# Side-chain replacements in a minibinder against MoaE

The target was the molybdenum cofactor biosynthesis protein MoaE from Chloroflexota.

Target sequence: MEKPVAEHRIHVVITEKELNLDDSIKFVSDKSSGATATFLGSTRDNNLGRQVNFLEYEAYEPMADRKLSEIAHEMIDNWEINKVSIQHRVGRVSLGHGSLFVAVSAKHRKDAFSACEFSINRIKEIVPIWKKEYYEDGEIWIGSQTGVEFSPAKEGNTG

Starting binder sequence: SADQREFDRLEQQSQQIFLTLWRRGGGESAMDPNVPLLTLREEKQIRRRLQRILRKLQRMERKGILVAQVRPLIKWVKIRLDYVNQLIAAA

A model of the two together, with the target as the first chain:
Amino acid sequence: MEKPVAEHRIHVVITEKELNLDDSIKFVSDKSSGATATFLGSTRDNNLGRQVNFLEYEAYEPMADRKLSEIAHEMIDNWEINKVSIQHRVGRVSLGHGSLFVAVSAKHRKDAFSACEFSINRIKEIVPIWKKEYYEDGEIWIGSQTGVEFSPAKEGNTG
Amino acid sequence: SADQREFDRLEQQSQQIFLTLWRRGGGESAMDPNVPLLTLREEKQIRRRLQRILRKLQRMERKGILVAQVRPLIKWVKIRLDYVNQLIAAA
């Protein structure tokens, strides 16, 4: 009986906790890799000329997890990479903290960087995670590209 | 099971609507000028589809069918329904 093919090359985390970047870097470490590419998506203190107080990421986590895994498989299929790690934070994220971390190890830096850039674009396209930005004046903006603002009174948390 | 297949179908339909809203809802990710924004008619059609999905999921929840899976999807569908209502109101 053959062992199941394990997904030893893929690490995907969706968490409310502060991202542990070292976990990703250790996971993708491989003696055969000459390069590791990383991307850290951090919160900004402003957007659209307004002061952002904090962000909240809303996710449909079961699908988000499956789509992140799907993207990791696409990376392995399209580039000569060794391992990939993707962490995305959900819930409230304070200013200057990381919300997304991607690490990719490969023999050669071109594959590592190309796969890393691909993953960032694909996450944006297919992963059901939207962000809300909370501004100093109490406005709530759900991560729409239209700039439509919703009433802040709706965000009286009942839970 | 038949219940699991129904849930999977509703989940996939919800994901397809999310992708449509993401690409055509007029946000920053709609970077291709060849991809037209949603019209008011299309926004209303999306709302009707989300409402149908929500009703089916709520029926499953009331019957105690797959509640642990159904509840997170209900929450997500309501968020998307709220967003499309704002698009319609702004049109």

All structures and effects on binding were computed from predicted interfaces, and none was measured.

## Step 1

Two replacements were made in the starting binder, the initial reference: W to Y at position 22 and D to L at position 82. Predicted binding was essentially unchanged, and neither was kept. In a shifted pose, Y22 still met target K124 and E125 but lost tryptophan's contact with W130 and its hydrogen bond to the K124 backbone. L82 gained a nonpolar contact with target I142, possibly offsetting these losses.

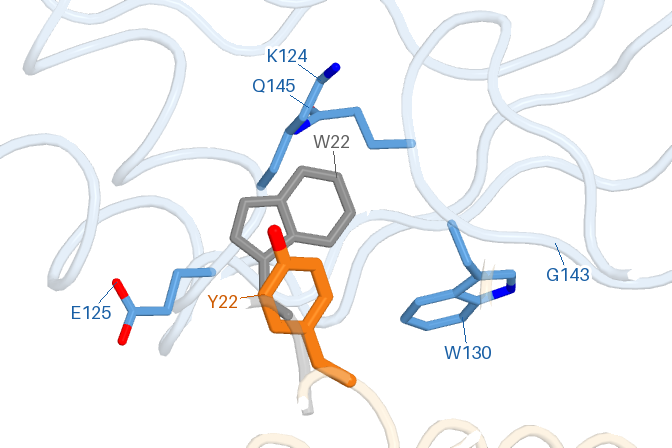
W (gray) to Y (orange) at position 22, with target residues including K124, E125 and W130 in blue. Only one of the repeated predictions is pictured each time, with dashes for its possible hydrogen bonds; only those that persist from model to model count as bonds in the text.

## Step 2

Replacing F with H at position 7 and Q with P at position 12 made the binder far inferior to the reference in predicted binding. No reliable pose emerged, and both were discarded. F7 had only grazed target Y60, and Q12 had no consistent partner. Because proline lacks a backbone amide hydrogen, disruption of helix 1 was a plausible cause.

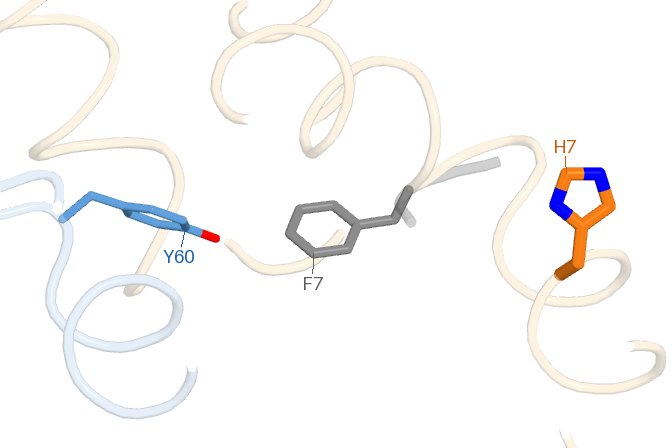
F to H at position 7, superimposed on the reference pose beside target Y60.

## Step 3

E to R at position 11 and W to I at position 76 greatly weakened predicted binding and were rejected. The variant could not be placed with confidence. E11 had formed a salt bridge with target R66, which arginine would be expected to repel. W76 had covered target A59, Y60 and P128, a surface probably too broad for isoleucine.

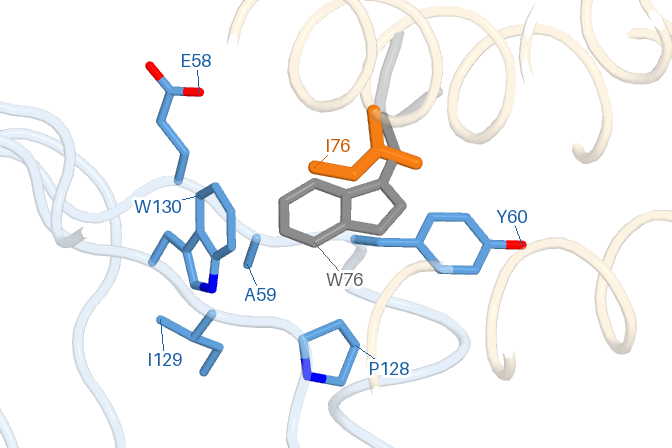
W to I at position 76, superimposed on the reference pose near target A59, Y60 and P128.

## Step 4

With F to Y at position 18 and R to Q at position 80, the complex was predicted to be more stable, and this variant became the reference. F18 had only brushed target W130. In the shifted pose, Y18 lay against target V127, P128 and W130 and hydrogen-bonded to the backbone of V127 and I129. Q80 kept little of arginine's contact with target W130. The added hydroxyl offered a likely explanation, although neither replacement was tested alone.

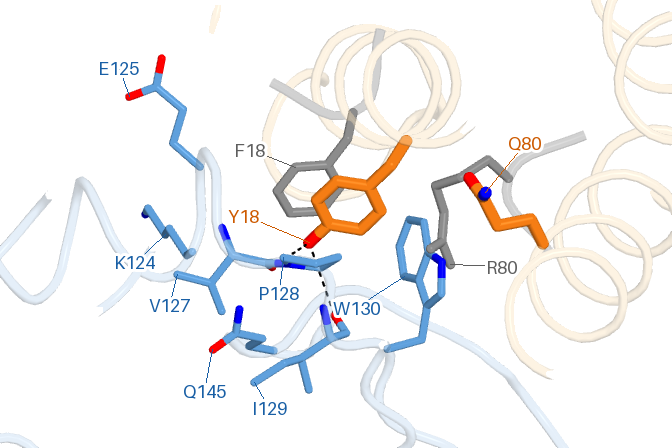
F to Y at position 18 and R to Q at position 80, with target V127, P128, I129 and W130.

## Step 5

The binder received L to I at position 73 and W to M at position 76. The computed outcome was a large decline, so the reference stood. I73 preserved the contact with target Y60, but M76 reached only that residue, whereas tryptophan had also spanned A59, P128, I129 and W130. The pose moved, and binder E11 lost its salt bridge to target R66. A flexible methionine apparently could not substitute for the broad indole ring.

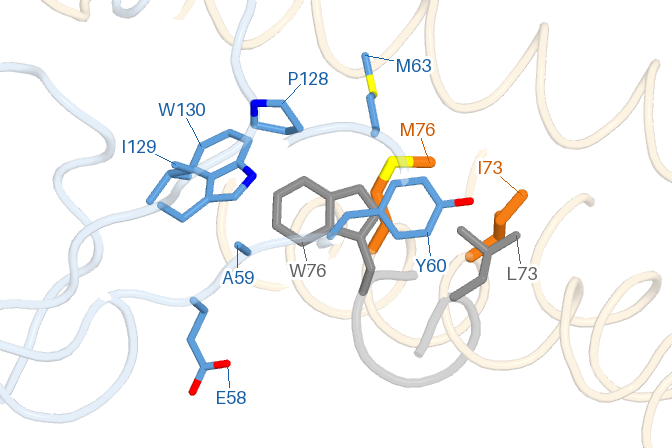
L to I at position 73 and W to M at position 76, with target A59, Y60, P128 and W130.

## Step 6

In modelled binding, Y to M at position 83 and A to L at position 91 left the binder on par with the reference, and neither was adopted. M83 retained tyrosine's contacts with target W130 and I142, suggesting that a nonpolar chain sufficed there. L91 only skimmed target N157. As the pose shifted, binder Y18 lost its hold on target V127 and W130 without evident net cost.

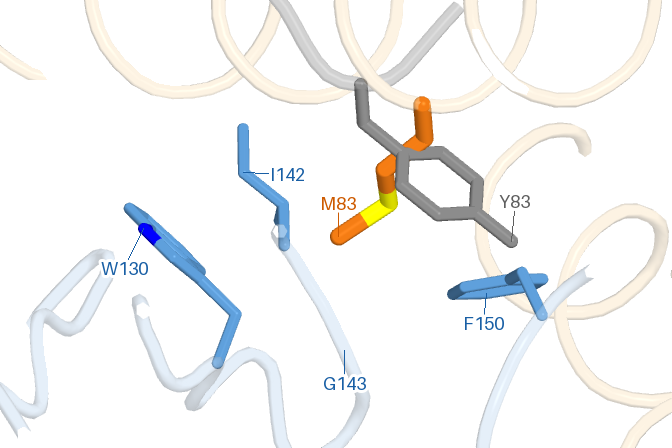
Y to M at position 83, with target W130 and I142.

## Step 7

I to V at position 79 and Q to N at position 80 strengthened predicted binding, and both entered the reference. V79 kept isoleucine's contacts with target E58 and W130 and added K132. N80 hydrogen-bonded to target W130, which glutamine had scarcely reached. The shorter side chain may have positioned its amide better, though the two contributions were not separated.

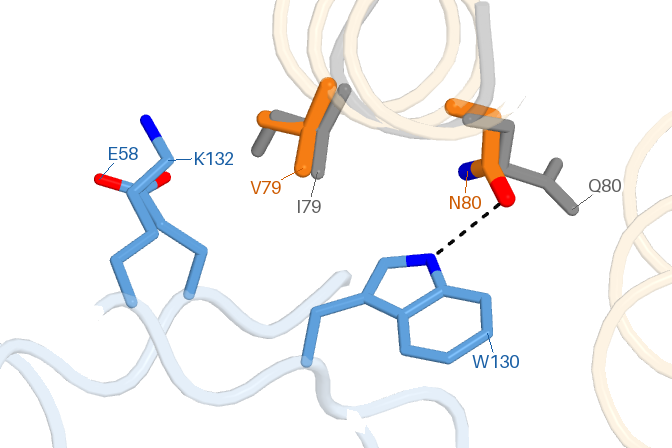
I to V at position 79 and Q to N at position 80, with target E58, W130 and K132.

## Step 8

Once the binder acquired L to E at position 73 and A to I at position 90, the modelled complex was less stable, and the pair was dropped. E73 still lay against target Y60, and I90 gained contact with target W141. The contacts alone did not explain the decline, although partly burying a carboxylate beside an aromatic ring may have been costly.

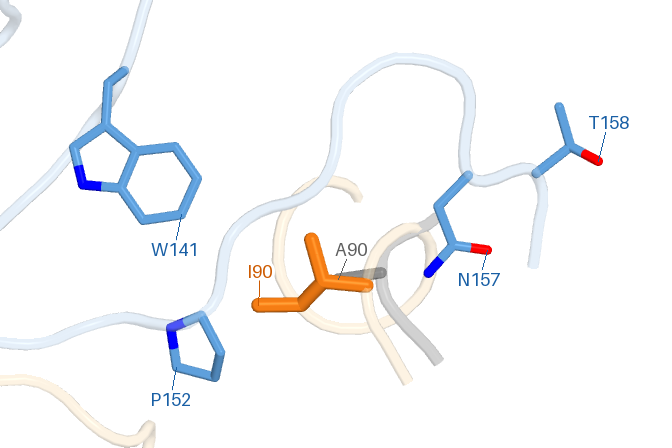
A to I at position 90, with target W141, P152 and N157.

## Step 9

The replacements were N to Y at position 80 and D to W at position 82. Predicted binding fell sharply, and the reference was retained. Y80 lost the hydrogen bond to target W130 and only grazed P128, while W82 settled against target I142. In the shifted pose, binder Y18 and W76 lost their interactions with target I129, suggesting that the added bulk displaced neighbouring contacts.

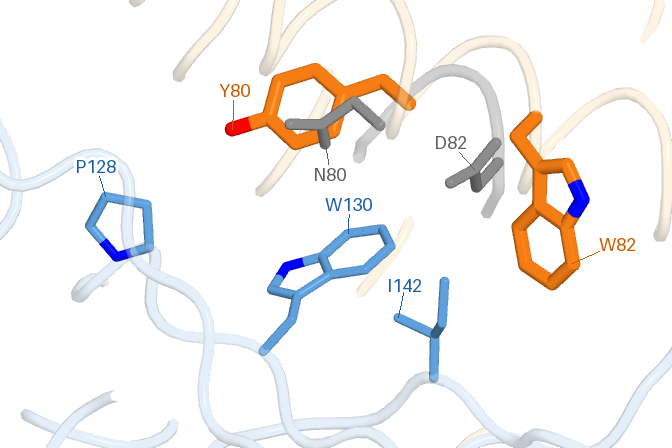
N to Y at position 80 and D to W at position 82, with target P128, W130 and I142.

## Step 10

L to M at position 73 and Q to G at position 86 gave a binder predicted to roughly match the reference, which stayed in place. M73 maintained a nonpolar contact with target Y60. G86 gave up contacts with target W141 and I142, including a backbone hydrogen bond, so these appeared dispensable or compensated in the shifted pose.

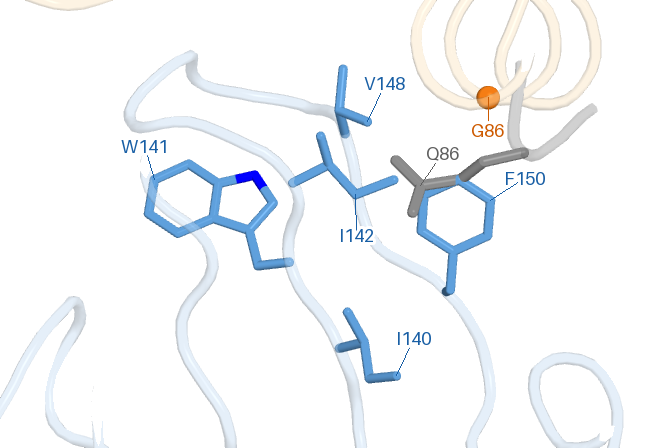
Q to G at position 86, with target W141, I142 and F150.

## Step 11

Y to L at position 18 and D to H at position 82 weakened computed binding and were not carried forward. L18 still touched target P128 and W130 but lost the V127 contact and the backbone hydrogen bonds. H82 gained a fuller contact with target I142. Leucine was perhaps too short to fill the tyrosine site, though histidine may also have contributed.

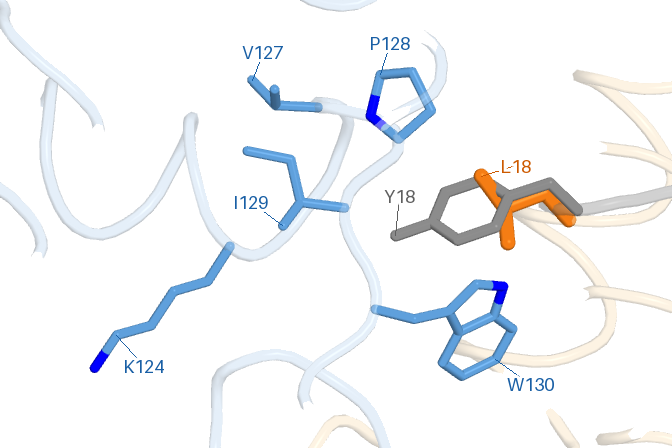
Y to L at position 18, with target V127, P128, I129 and W130.

## Step 12

With E to Q at position 28 and K to R at position 75, the complex was predicted to be less stable, and both were set aside. Q28 lost glutamate's hydrogen bond to target T146. R75, although still positive, did not reproduce lysine's salt bridge to target E58. Either loss could have mattered, as could the shift that drew binder Y18 and L21 off target W130.

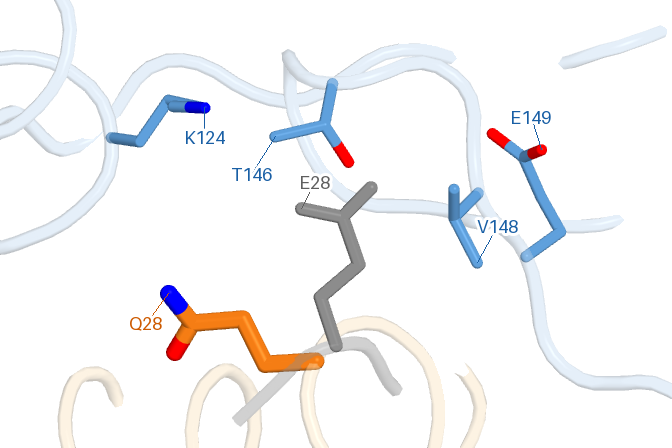
E to Q at position 28, with target T146, V148 and E149.

## Step 13

The binder was changed from E to K at position 11 and from L to Y at position 21. The result was a steep predicted decline, and the variant was rejected. It adopted a different pose, with K11 beside target E149 and F150, whereas E11 had engaged Y60, M63 and R66. Y21 lost leucine's contact with target W130. As in step 3, charge reversal near target R66 was a plausible but unisolated cause.

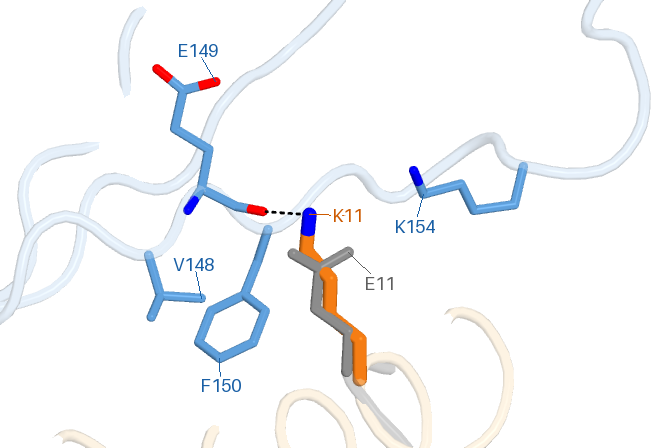
E to K at position 11, with the earlier binder superimposed on the new pose near target E149 and F150.

## Step 14

For predicted binding, Y to W at position 18 and A to Y at position 91 left the binder about level with the reference, and neither was kept. W18 lacked tyrosine's backbone hydrogen bonds but covered target V127, P128 and W130 and added I126. Y91 found no stable partner. A larger aromatic surface may therefore have compensated for the missing bonds.

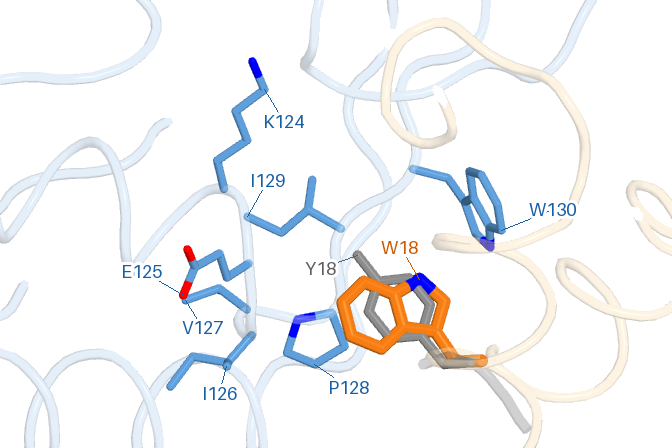
Y to W at position 18, with target I126, V127, P128 and W130.

## Step 15

W to A at position 22 strengthened predicted binding and was adopted. A22 only brushed target W130, giving up tryptophan's contacts with target K124 and E125 and its backbone hydrogen bond. Binder P72 also left target Y60. The gain belonged to this single replacement, but the contacts did not explain it. Relief of crowding was one possibility.

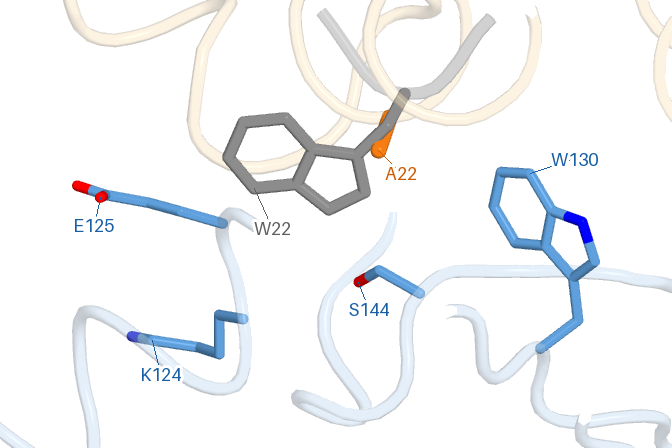
W to A at position 22, with target K124, E125 and W130.

## Final design and target preferences

The best design came from step 15 and was predicted to bind far better than the starting binder. It carried the new residues Y18, A22, V79 and N80.

Final binder sequence: SADQREFDRLEQQSQQIYLTLARRGGGESAMDPNVPLLTLREEKQIRRRLQRILRKLQRMERKGILVAQVRPLIKWVKVNLDYVNQLIAAA

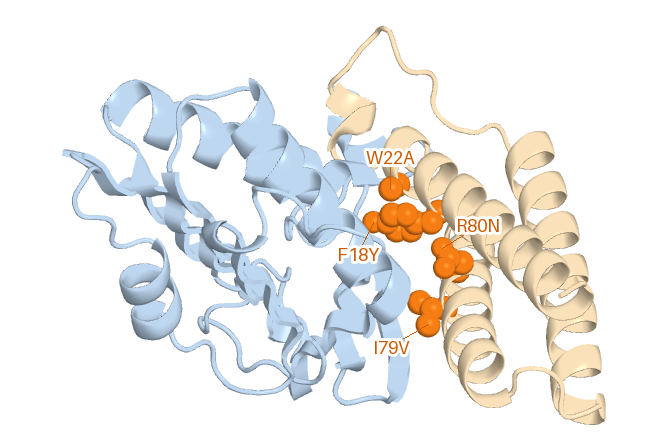
The final complex, with the target pale blue, the binder pale orange and side chains that differ from the start as orange spheres.

The predictions favored a binder whose helices 1 and 3 covered target Y60 and the stretch from I126 to W130. On helix 1, they favored glutamate at position 11 opposite target R66, a large aromatic reaching target V127 at position 18 (tyrosine, with tryptophan comparable), and alanine over tryptophan at position 22. On helix 3, they favored a nonpolar residue at 73, lysine at 75 near target E58, tryptophan at 76, and compact valine and asparagine at 79 and 80 against target W130. Binder positions 83 and 86 appeared more tolerant.

Since most replacements came in pairs, the features to avoid were inferred. The predictions disfavored designs with positive charge at position 11, proline within helix 1, leucine at 18, negative charge at 73, a smaller side chain at 76, or bulky aromatics at both 80 and 82.